User: The target is an HTH LytTR-type domain-containing protein from Cytophagales.

Target sequence: MIKINYPQSNEILFLRGDINYTEFHLVDGKKVVSSFTLLRHQEKLGGFIRVSKNHLVNPEYVEEMELFGVYASLKMANGNLLKISRRRINYVKNSISIIK

Starting binder sequence: SKLEKRREELARELTKIAKSANWEILYVEEFPSAIAETIEYIKNAKIVIPILKEKIKNAKSKKERKKYIRLLKLAIKVLPELIKLLKEEIKEAQ

In silico complex, binder last:
Amino acid sequence: MIKINYPQSNEILFLRGDINYTEFHLVDGKKVVSSFTLLRHQEKLGGFIRVSKNHLVNPEYVEEMELFGVYASLKMANGNLLKISRRRINYVKNSISIIK
Amino acid sequence: SKLEKRREELARELTKIAKSANWEILYVEEFPSAIAETIEYIKNAKIVIPILKEKIKNAKSKKERKKYIRLLKLAIKVLPELIKLLKEEIKEAQ
Repeated sequence: MIKINYPQSNEILFLRGDINYTEFHLVDGKKVVSSFTLLRHQEKLGGFIRVSKNHLVNPEYVEEMELFGVYASLKMANGNLLKISRRRINYVKNSISIIK
Repeated sequence: SKLEKRREELARELTKIAKSANWEILYVEEFPSAIAETIEYIKNAKIVIPILKEKIKNAKSKKERKKYIRLLKLAIKVLPELIKLLKEEIKEAQ
């Protein structure tokens, strides 16, 4: 069986998780699927920011944080907008300020 | 062994199906047993099927839609073969 290695942190834009699996969205446009939860990958990927129950982002590829009243989103380097859960907005803002 | 060869064949088929839809399956470093390995491949097949259904829904052309429908049919056949293999592996381990 041909197997792939775990992606390097600099290859990853963000992870998207659901109940059953996790998607890696890579900088080159490739996608990787894992049978493990987003939390398990979060524990392995130091420095990534959990912005919601479904998204774990690489701050290196965050272009800006957009605010709309009580809502916020992250604009990623590939143009994706990722919604930040309301309770995490201050945590995410502070985390991005320190890293960037 | 005959079961090991079949397991590898089904895993390769599933990986090829996913790659044809522009998805890679994450490398798993080690398996403690043949049973654990087959269980992981069953989990992967169960992940690939809804991915293909979403690809069909969002297909840009009739040609692309036909491609994903064909891949979905293959993945749906792989899953019961993996389950059958798992039952045989459990039986052989006893």

Expert: Every structure and binding outcome here is a prediction, with no experimental measurement behind it.

User: The first round mutates binder Thr15 to Trp and Trp23 to Glu. Thr15, in helix 1, grazes target Ile2, while the loop residue Trp23 rests against target Glu23, Lys31, Val32 and Val33. Is the pair an upgrade?

Expert: No, it is predicted to be a severe downgrade, so the starting design remains the current lead. No reliable binding pose emerges. Replacing a broad aromatic surface with a charge may be responsible, but the mutations are not separated.

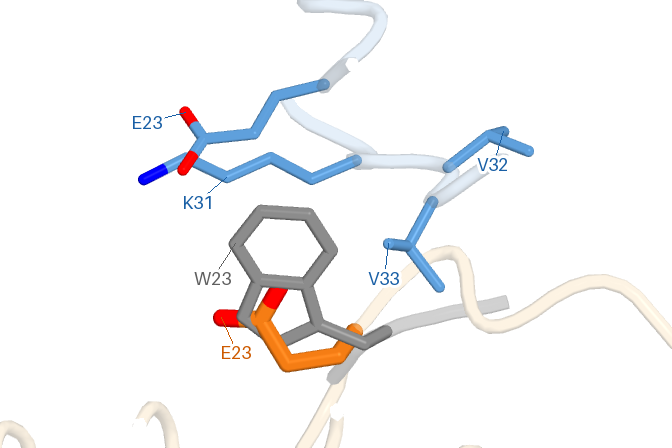
Trp23 to Glu overlaid on the earlier pose, with the old side chain gray, the new one orange, and target Glu23, Lys31, Val32 and Val33 blue. Dashes in these pictures mark polar contacts in a single prediction; a bond that most other predictions lack is treated as absent in the text.

User: Binder Val28, in a loop, lightly touches target Lys3. Should Val28 to Ala go into affinity maturation?

Expert: Yes; it seems to boost predicted binding, and this becomes the current lead. Ala28 keeps that light touch, while binder Leu26 loses its packing against target Val32. The contacts don't explain the gain, though a smaller side chain may suit the loop.

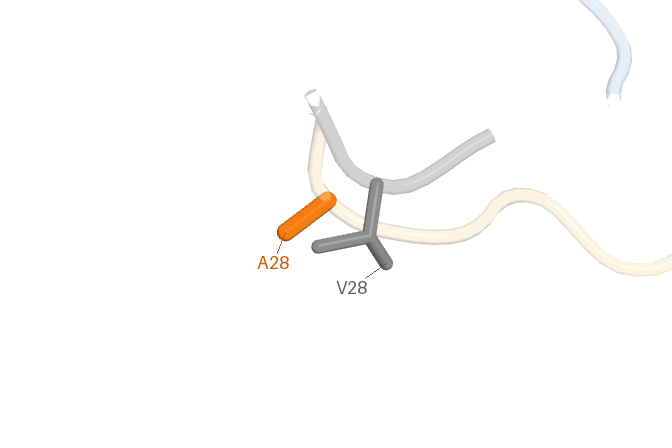
Val28 to Ala, with no target residue close enough to draw.

User: Next come Tyr27 to Trp and Ala28 to Lys, at binder loop positions that both skim target Lys3. Does this variant improve binding?

Expert: No, the prediction is a regression. Trp27 meets target Met1 and Lys28 meets target Phe36. Binder Ile51 gains packing with target Val33, but binder Lys43 loses it with target Ser35. The bulkier loop may shift how the binder sits.

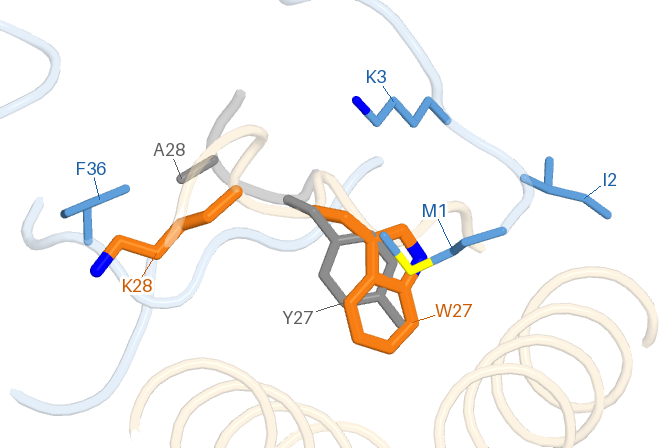
Tyr27 to Trp and Ala28 to Lys, with target Met1, Ile2, Lys3 and Phe36.

User: Binder loop residue Asn22 brushes target Lys31, and Ile47, in helix 2, lies against target Tyr21, Val33 and Ser35. Is Asn22 to Leu with Ile47 to Val an upgrade?

Expert: No, a large predicted downgrade, with no dependable pose. Valine may be too short to fill the space isoleucine occupies, although Leu22 could also contribute.

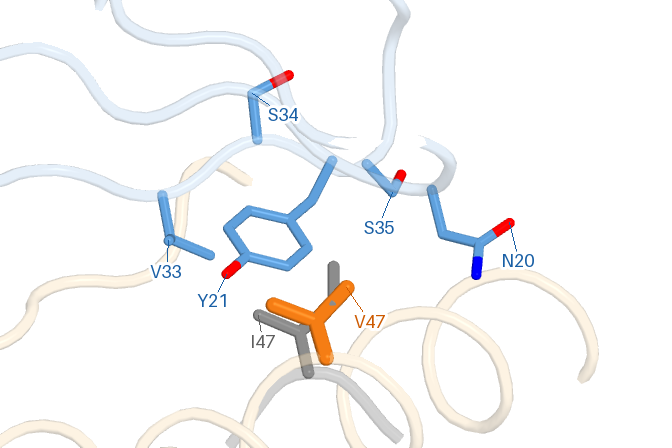
Ile47 to Val, with target Tyr21, Val33 and Ser35.

User: Binder Glu29, in a loop, makes a backbone hydrogen bond to target Lys3. Should Glu29 to Asn be adopted?

Expert: It is optional; predicted binding seems unaffected, and the current lead keeps Glu29. Asn29 only grazes target Lys3, suggesting that the hydrogen bond adds little.

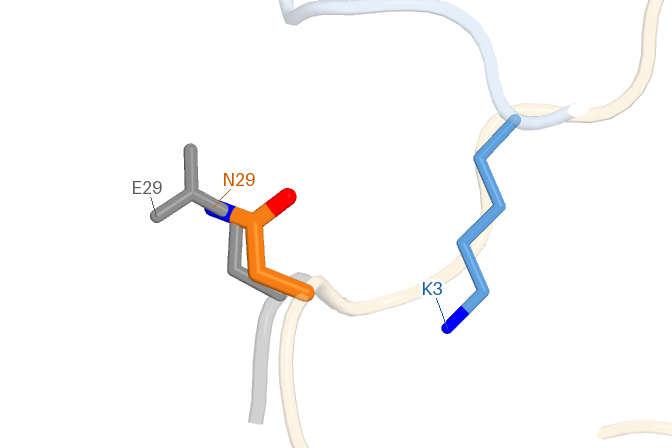
Glu29 to Asn, with target Lys3.

User: Binder Tyr27 skims target Lys3, and Glu40, in helix 2, skims target Ser35 and Phe36. Does Tyr27 to Glu with Glu40 to Asp improve binding?

Expert: No, it is a major regression in the prediction, and the binder cannot be placed with confidence. Such faint original contacts don't explain so large a drop.

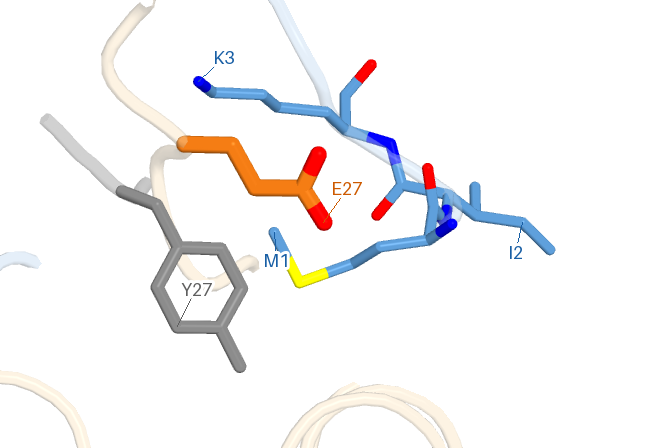
Tyr27 to Glu overlaid on the earlier pose, with target Met1, Ile2 and Lys3.

User: Binder Glu8, in helix 1, just reaches target Met1, while Trp23 covers target Glu23 and Lys31 through Val33. Is Glu8 to Asp with Trp23 to Leu an upgrade?

Expert: No, a predicted downgrade. Asp8 keeps its faint contact, but Leu23 only brushes target Lys31 and Val33. The lost ring packing is the likelier cause.

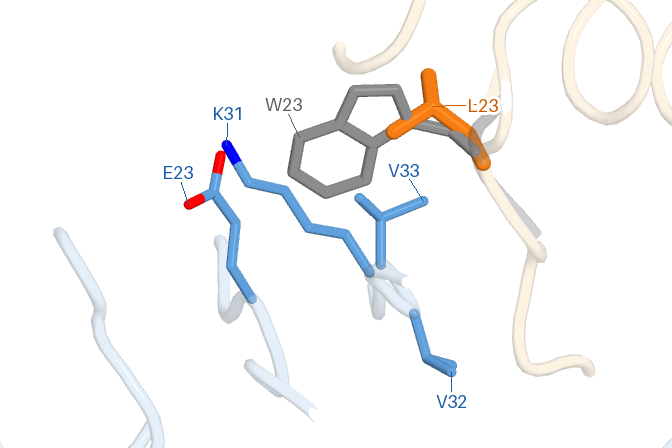
Trp23 to Leu, with target Glu23, Lys31, Val32 and Val33.

User: Should Tyr27 to Trp and Ile47 to Glu go into affinity maturation? Binder Tyr27 grazes target Lys3, and Ile47 sits against target Tyr21, Val33 and Ser35.

Expert: No; they seem to undermine predicted binding badly, leaving no credible pose. Burying a carboxylate against a largely nonpolar patch is probably costly, though Trp27 may share the blame.

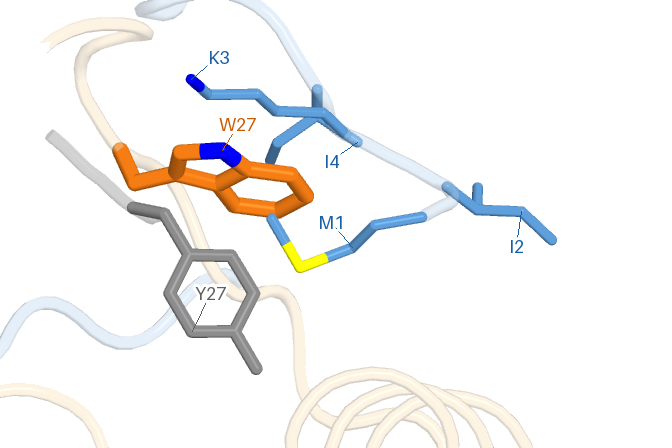
Tyr27 to Trp overlaid on the earlier pose, with target Met1 through Ile4.

User: Now Trp23 to Tyr and Leu26 to Ile. Trp23 covers the patch around target Val32. Leu26, on the binder's strand, contacts target Ile4, Tyr6, Phe24 and Ser34, and its backbone hydrogen-bonds to that of target Val33. Is this an improvement?

Expert: No, a steep predicted regression, without a trustworthy pose. Both swaps look conservative, but tyrosine offers less surface, and isoleucine branches nearer the backbone. Either could spoil a close fit.

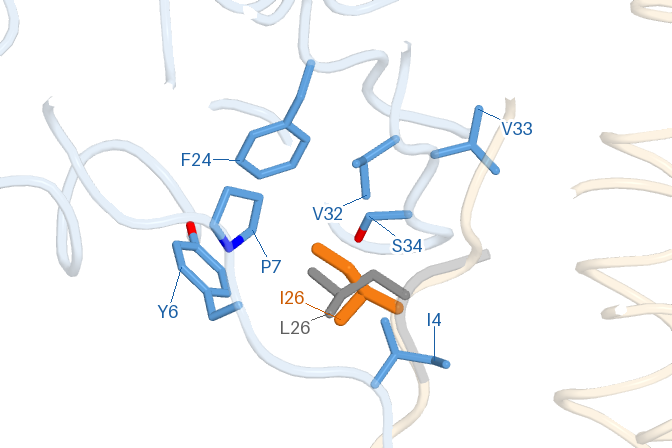
Leu26 to Ile, with target Ile4, Tyr6, Phe24, Val33 and Ser34.

User: Binder Asn22 brushes target Lys31, and Pro50, in helix 2, has no consistent target contact. Is Asn22 to Glu with Pro50 to Lys an upgrade?

Expert: Yes, a predicted upgrade, and both enter the current lead. Glu22 still only brushes target Lys31, while Lys50 forms a salt bridge with target Asp18 and leans on target Tyr21. These contacts may help, as may removing a proline from a helix, but neither mutation is tested alone.

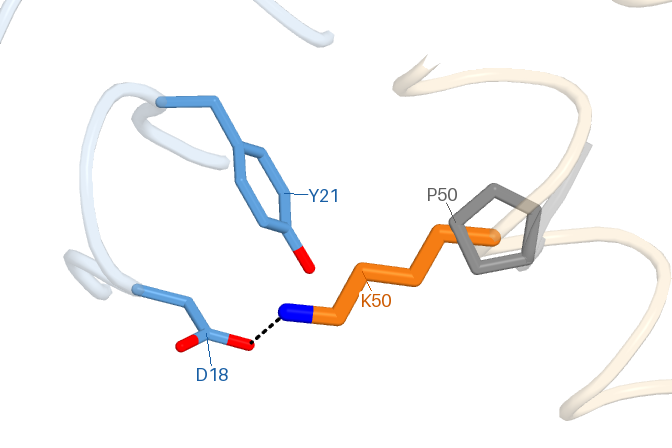
Pro50 to Lys, with target Asp18 and Tyr21.

User: Binder Ala28 lightly touches target Lys3 and Phe36, and Tyr41, in helix 2, makes no lasting contact. Should Ala28 to Trp and Tyr41 to Ile be carried forward?

Expert: No; they seem to weaken predicted binding. Yet Trp28 reaches target Tyr6, Phe36, Arg40, His41 and Lys44, and binder Ile41, Tyr27 and Glu37 all meet target Met1. The added contacts don't explain the loss, and a larger interface need not be a better one.

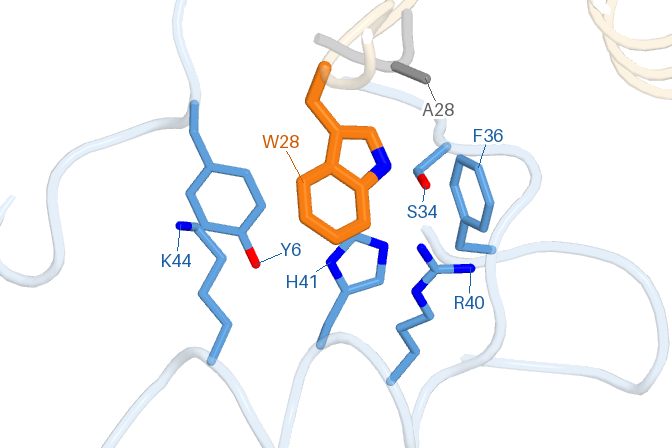
Ala28 to Trp, with target Tyr6, Phe36, Arg40, His41 and Lys44.

User: Binder Trp23 lies across the target strand at Lys31 through Val33, and Leu26 nestles among target Ile4, Tyr6, Phe24 and Ser34. Does Trp23 to Glu with Leu26 to Lys improve binding?

Expert: No, a large regression is predicted, and no convincing complex forms. Two hydrophobic side chains become charged, and these probably prefer water to the target's surface.

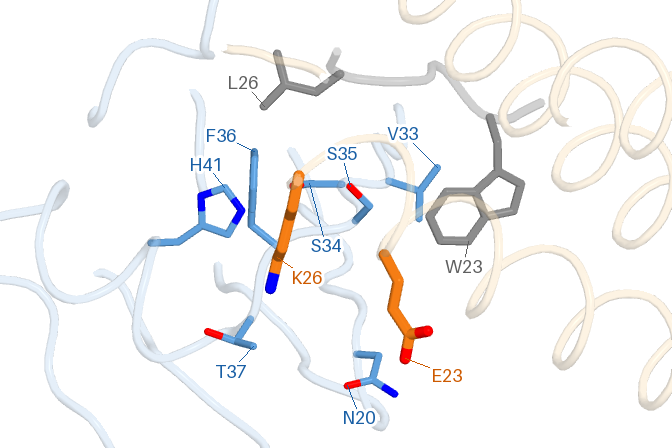
Trp23 to Glu and Leu26 to Lys overlaid on the earlier pose, with target Asn20, Val33 through Thr37, and His41.

User: In the current lead, Tyr27 rests on target Lys3, which binder Glu29 also grazes. Is Tyr27 to Ile with Glu29 to Asp an upgrade?

Expert: No, a computed downgrade. Ile27 only skims target Ile2 and Ile4, and Asp29 skims target Lys3 and Asn5. Losing the tyrosine's packing may matter, though its effect isn't isolated.

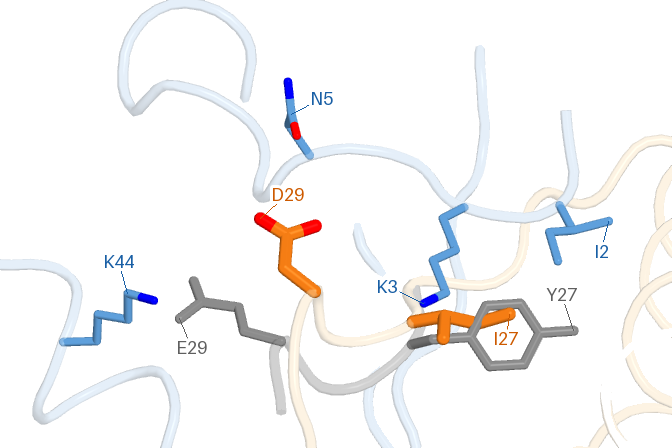
Tyr27 to Ile and Glu29 to Asp, with target Ile2, Lys3 and Asn5.

User: Binder Lys50 pairs with target Asp18 and lies against target Tyr21. Should Lys50 to Met go into affinity maturation?

Expert: It is optional; modelled binding seems unaffected, so Lys50 stays. Met50 loses the salt bridge but keeps the tyrosine contact, suggesting that the charge is dispensable. Other shifts might compensate, however: binder Ala11 and Tyr27 gain packing with target Met1, while binder Arg12 loses it with target Ile2.

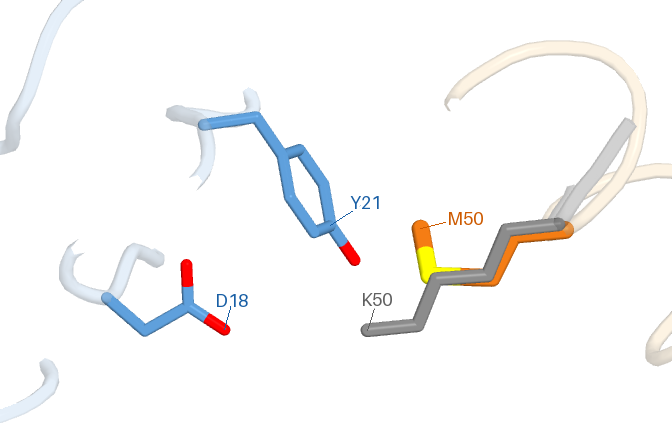
Lys50 to Met, with target Asp18 and Tyr21.

User: What about Trp23 to Leu alone, replacing the ring that covers target Glu23, Lys31, Val32 and Val33? Is that an improvement?

Expert: No, a predicted regression. Leu23 retains packing only with target Lys31, and binder Arg12 loses its hold on target Ile2. This single mutation suggests that being hydrophobic is not enough here, and that tryptophan's breadth matters.

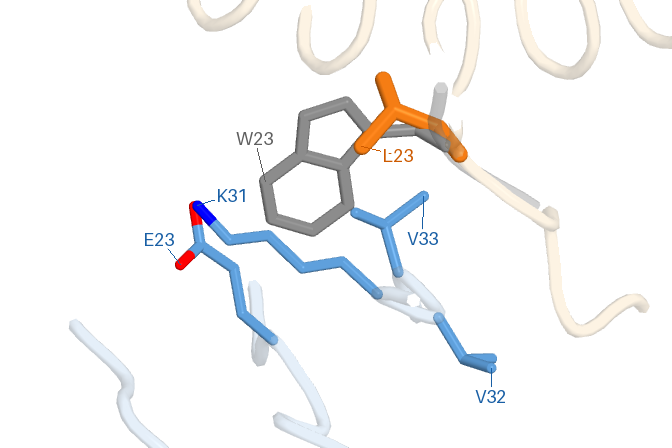
Trp23 to Leu, beside target Glu23 and Lys31 through Val33.

User: This round combines Trp23 to Leu with Ala28 to Glu. Binder Trp23 covers that same patch, and Ala28 grazes target Lys3 and Phe36. Is it an upgrade?

Expert: No, a predicted downgrade. Glu28 makes a salt bridge with target Arg40 and, along with binder Glu40, contacts target Phe36. Binder Ala11 gains target Met1 as binder Arg12 loses target Ile2. Leu23 hardly reaches target Lys31 and Val33, and the additions apparently cannot offset the missing tryptophan.

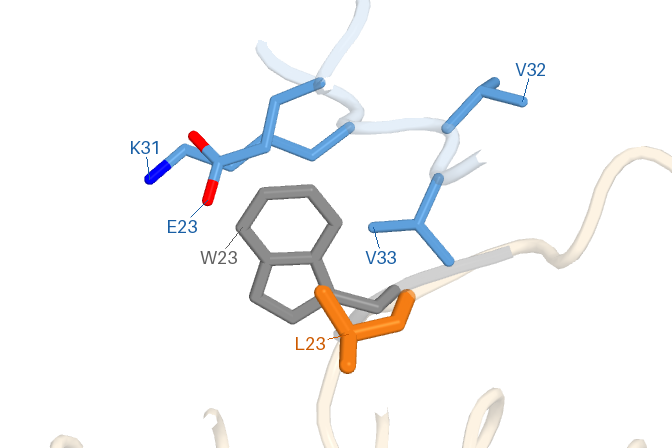
Trp23 to Leu, near target Glu23, Lys31, Val32 and Val33.

User: Binder Arg12, in helix 1, rests on target Ile2, and Glu40 hydrogen-bonds to target Ser35. Should Arg12 to Glu and Glu40 to Asp be adopted?

Expert: Yes; they seem to strengthen predicted binding, and both join the current lead. Binder Glu12 and Ala11 settle against target Met1, and Asp40 keeps the hydrogen bond. Helix 1 may fit better, but neither mutation can take sole credit. Since Asp40 is tolerated here, Tyr27 to Glu looks the likelier problem in their earlier pairing.

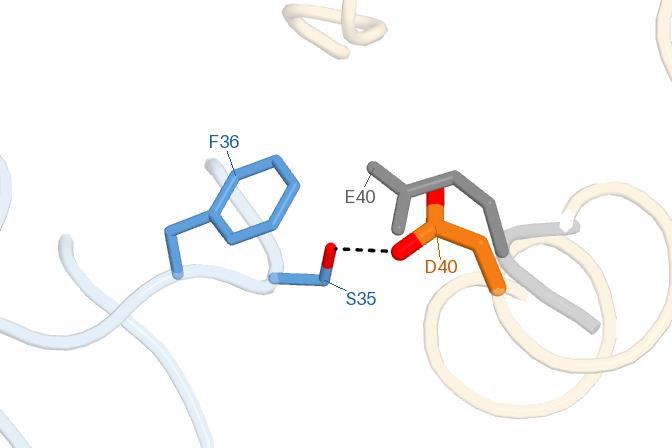
Glu40 to Asp, with target Ser35 and Phe36.

User: Binder Leu26 contacts target Ile4, Tyr6, Phe24 and Ser34, and Ile47 contacts target Tyr21, Val33 and Ser35. Does Leu26 to Gln with Ile47 to Asn improve binding?

Expert: No, the prediction is a severe regression, with no reliable pose. Even uncharged amides are costly to bury without hydrogen-bond partners, which may explain the result.

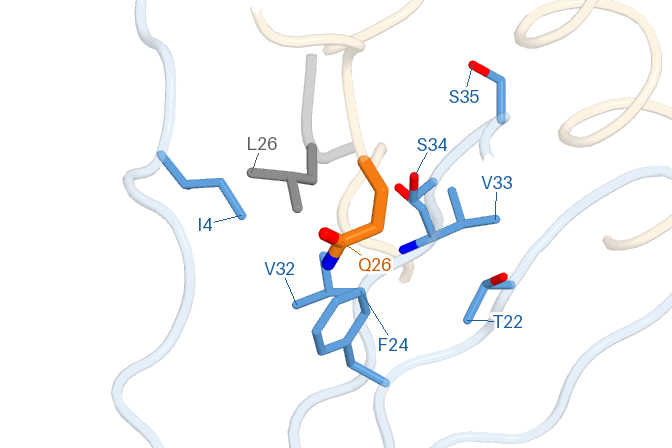
Leu26 to Gln overlaid on the earlier pose, with target Ile4, Phe24, Val33 and Ser34.

User: Which design ranks best overall, and what does this target want from a binder?

Expert: The best carries Arg12 to Glu, Asn22 to Glu, Val28 to Ala, Glu40 to Asp and Pro50 to Lys. It ranks far above the start in predicted binding, with a confidently modelled interface.

Final sequence: SKLEKRREELAEELTKIAKSAEWEILYAEEFPSAIAETIDYIKNAKIVIKILKEKIKNAKSKKERKKYIRLLKLAIKVLPELIKLLKEEIKEAQ

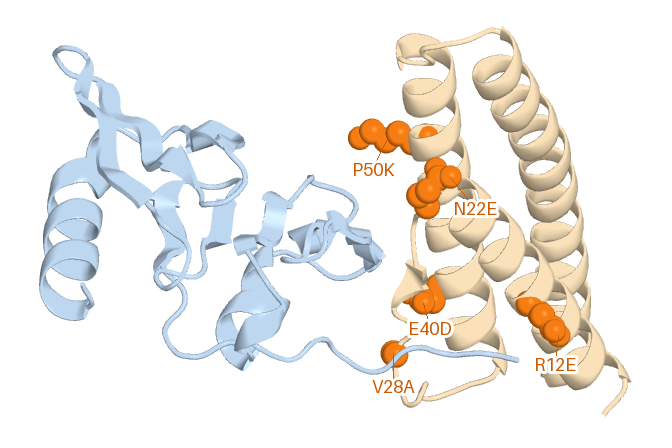
The final complex, with the target pale blue, the binder pale orange and side chains that differ from the start as orange spheres.

The predictions favor a binder strand whose Glu24 and Leu26 form backbone hydrogen bonds with the target strand at Lys31 and Val33, surrounded by closely fitted hydrophobic side chains. Binder position 23 appears to need tryptophan's broad ring over that target strand, position 26 a leucine against target Ile4, Tyr6 and Phe24, and position 47 an isoleucine against target Tyr21 and Val33. The evidence for the last two comes only from paired mutations. Binder Ile25 and Ile51 add packing around target Val33.

At the binder's edges, the predictions favor a small alanine at 28. They are also consistent with keeping Tyr27, an aspartate at 40 bonded to target Ser35, a long lysine or methionine at 50 against target Tyr21, and helix 1 resting on target Met1. They argue against shrinking Trp23, putting charged or polar side chains at binder positions 23, 26 or 47, and enlarging position 28 just to add contacts.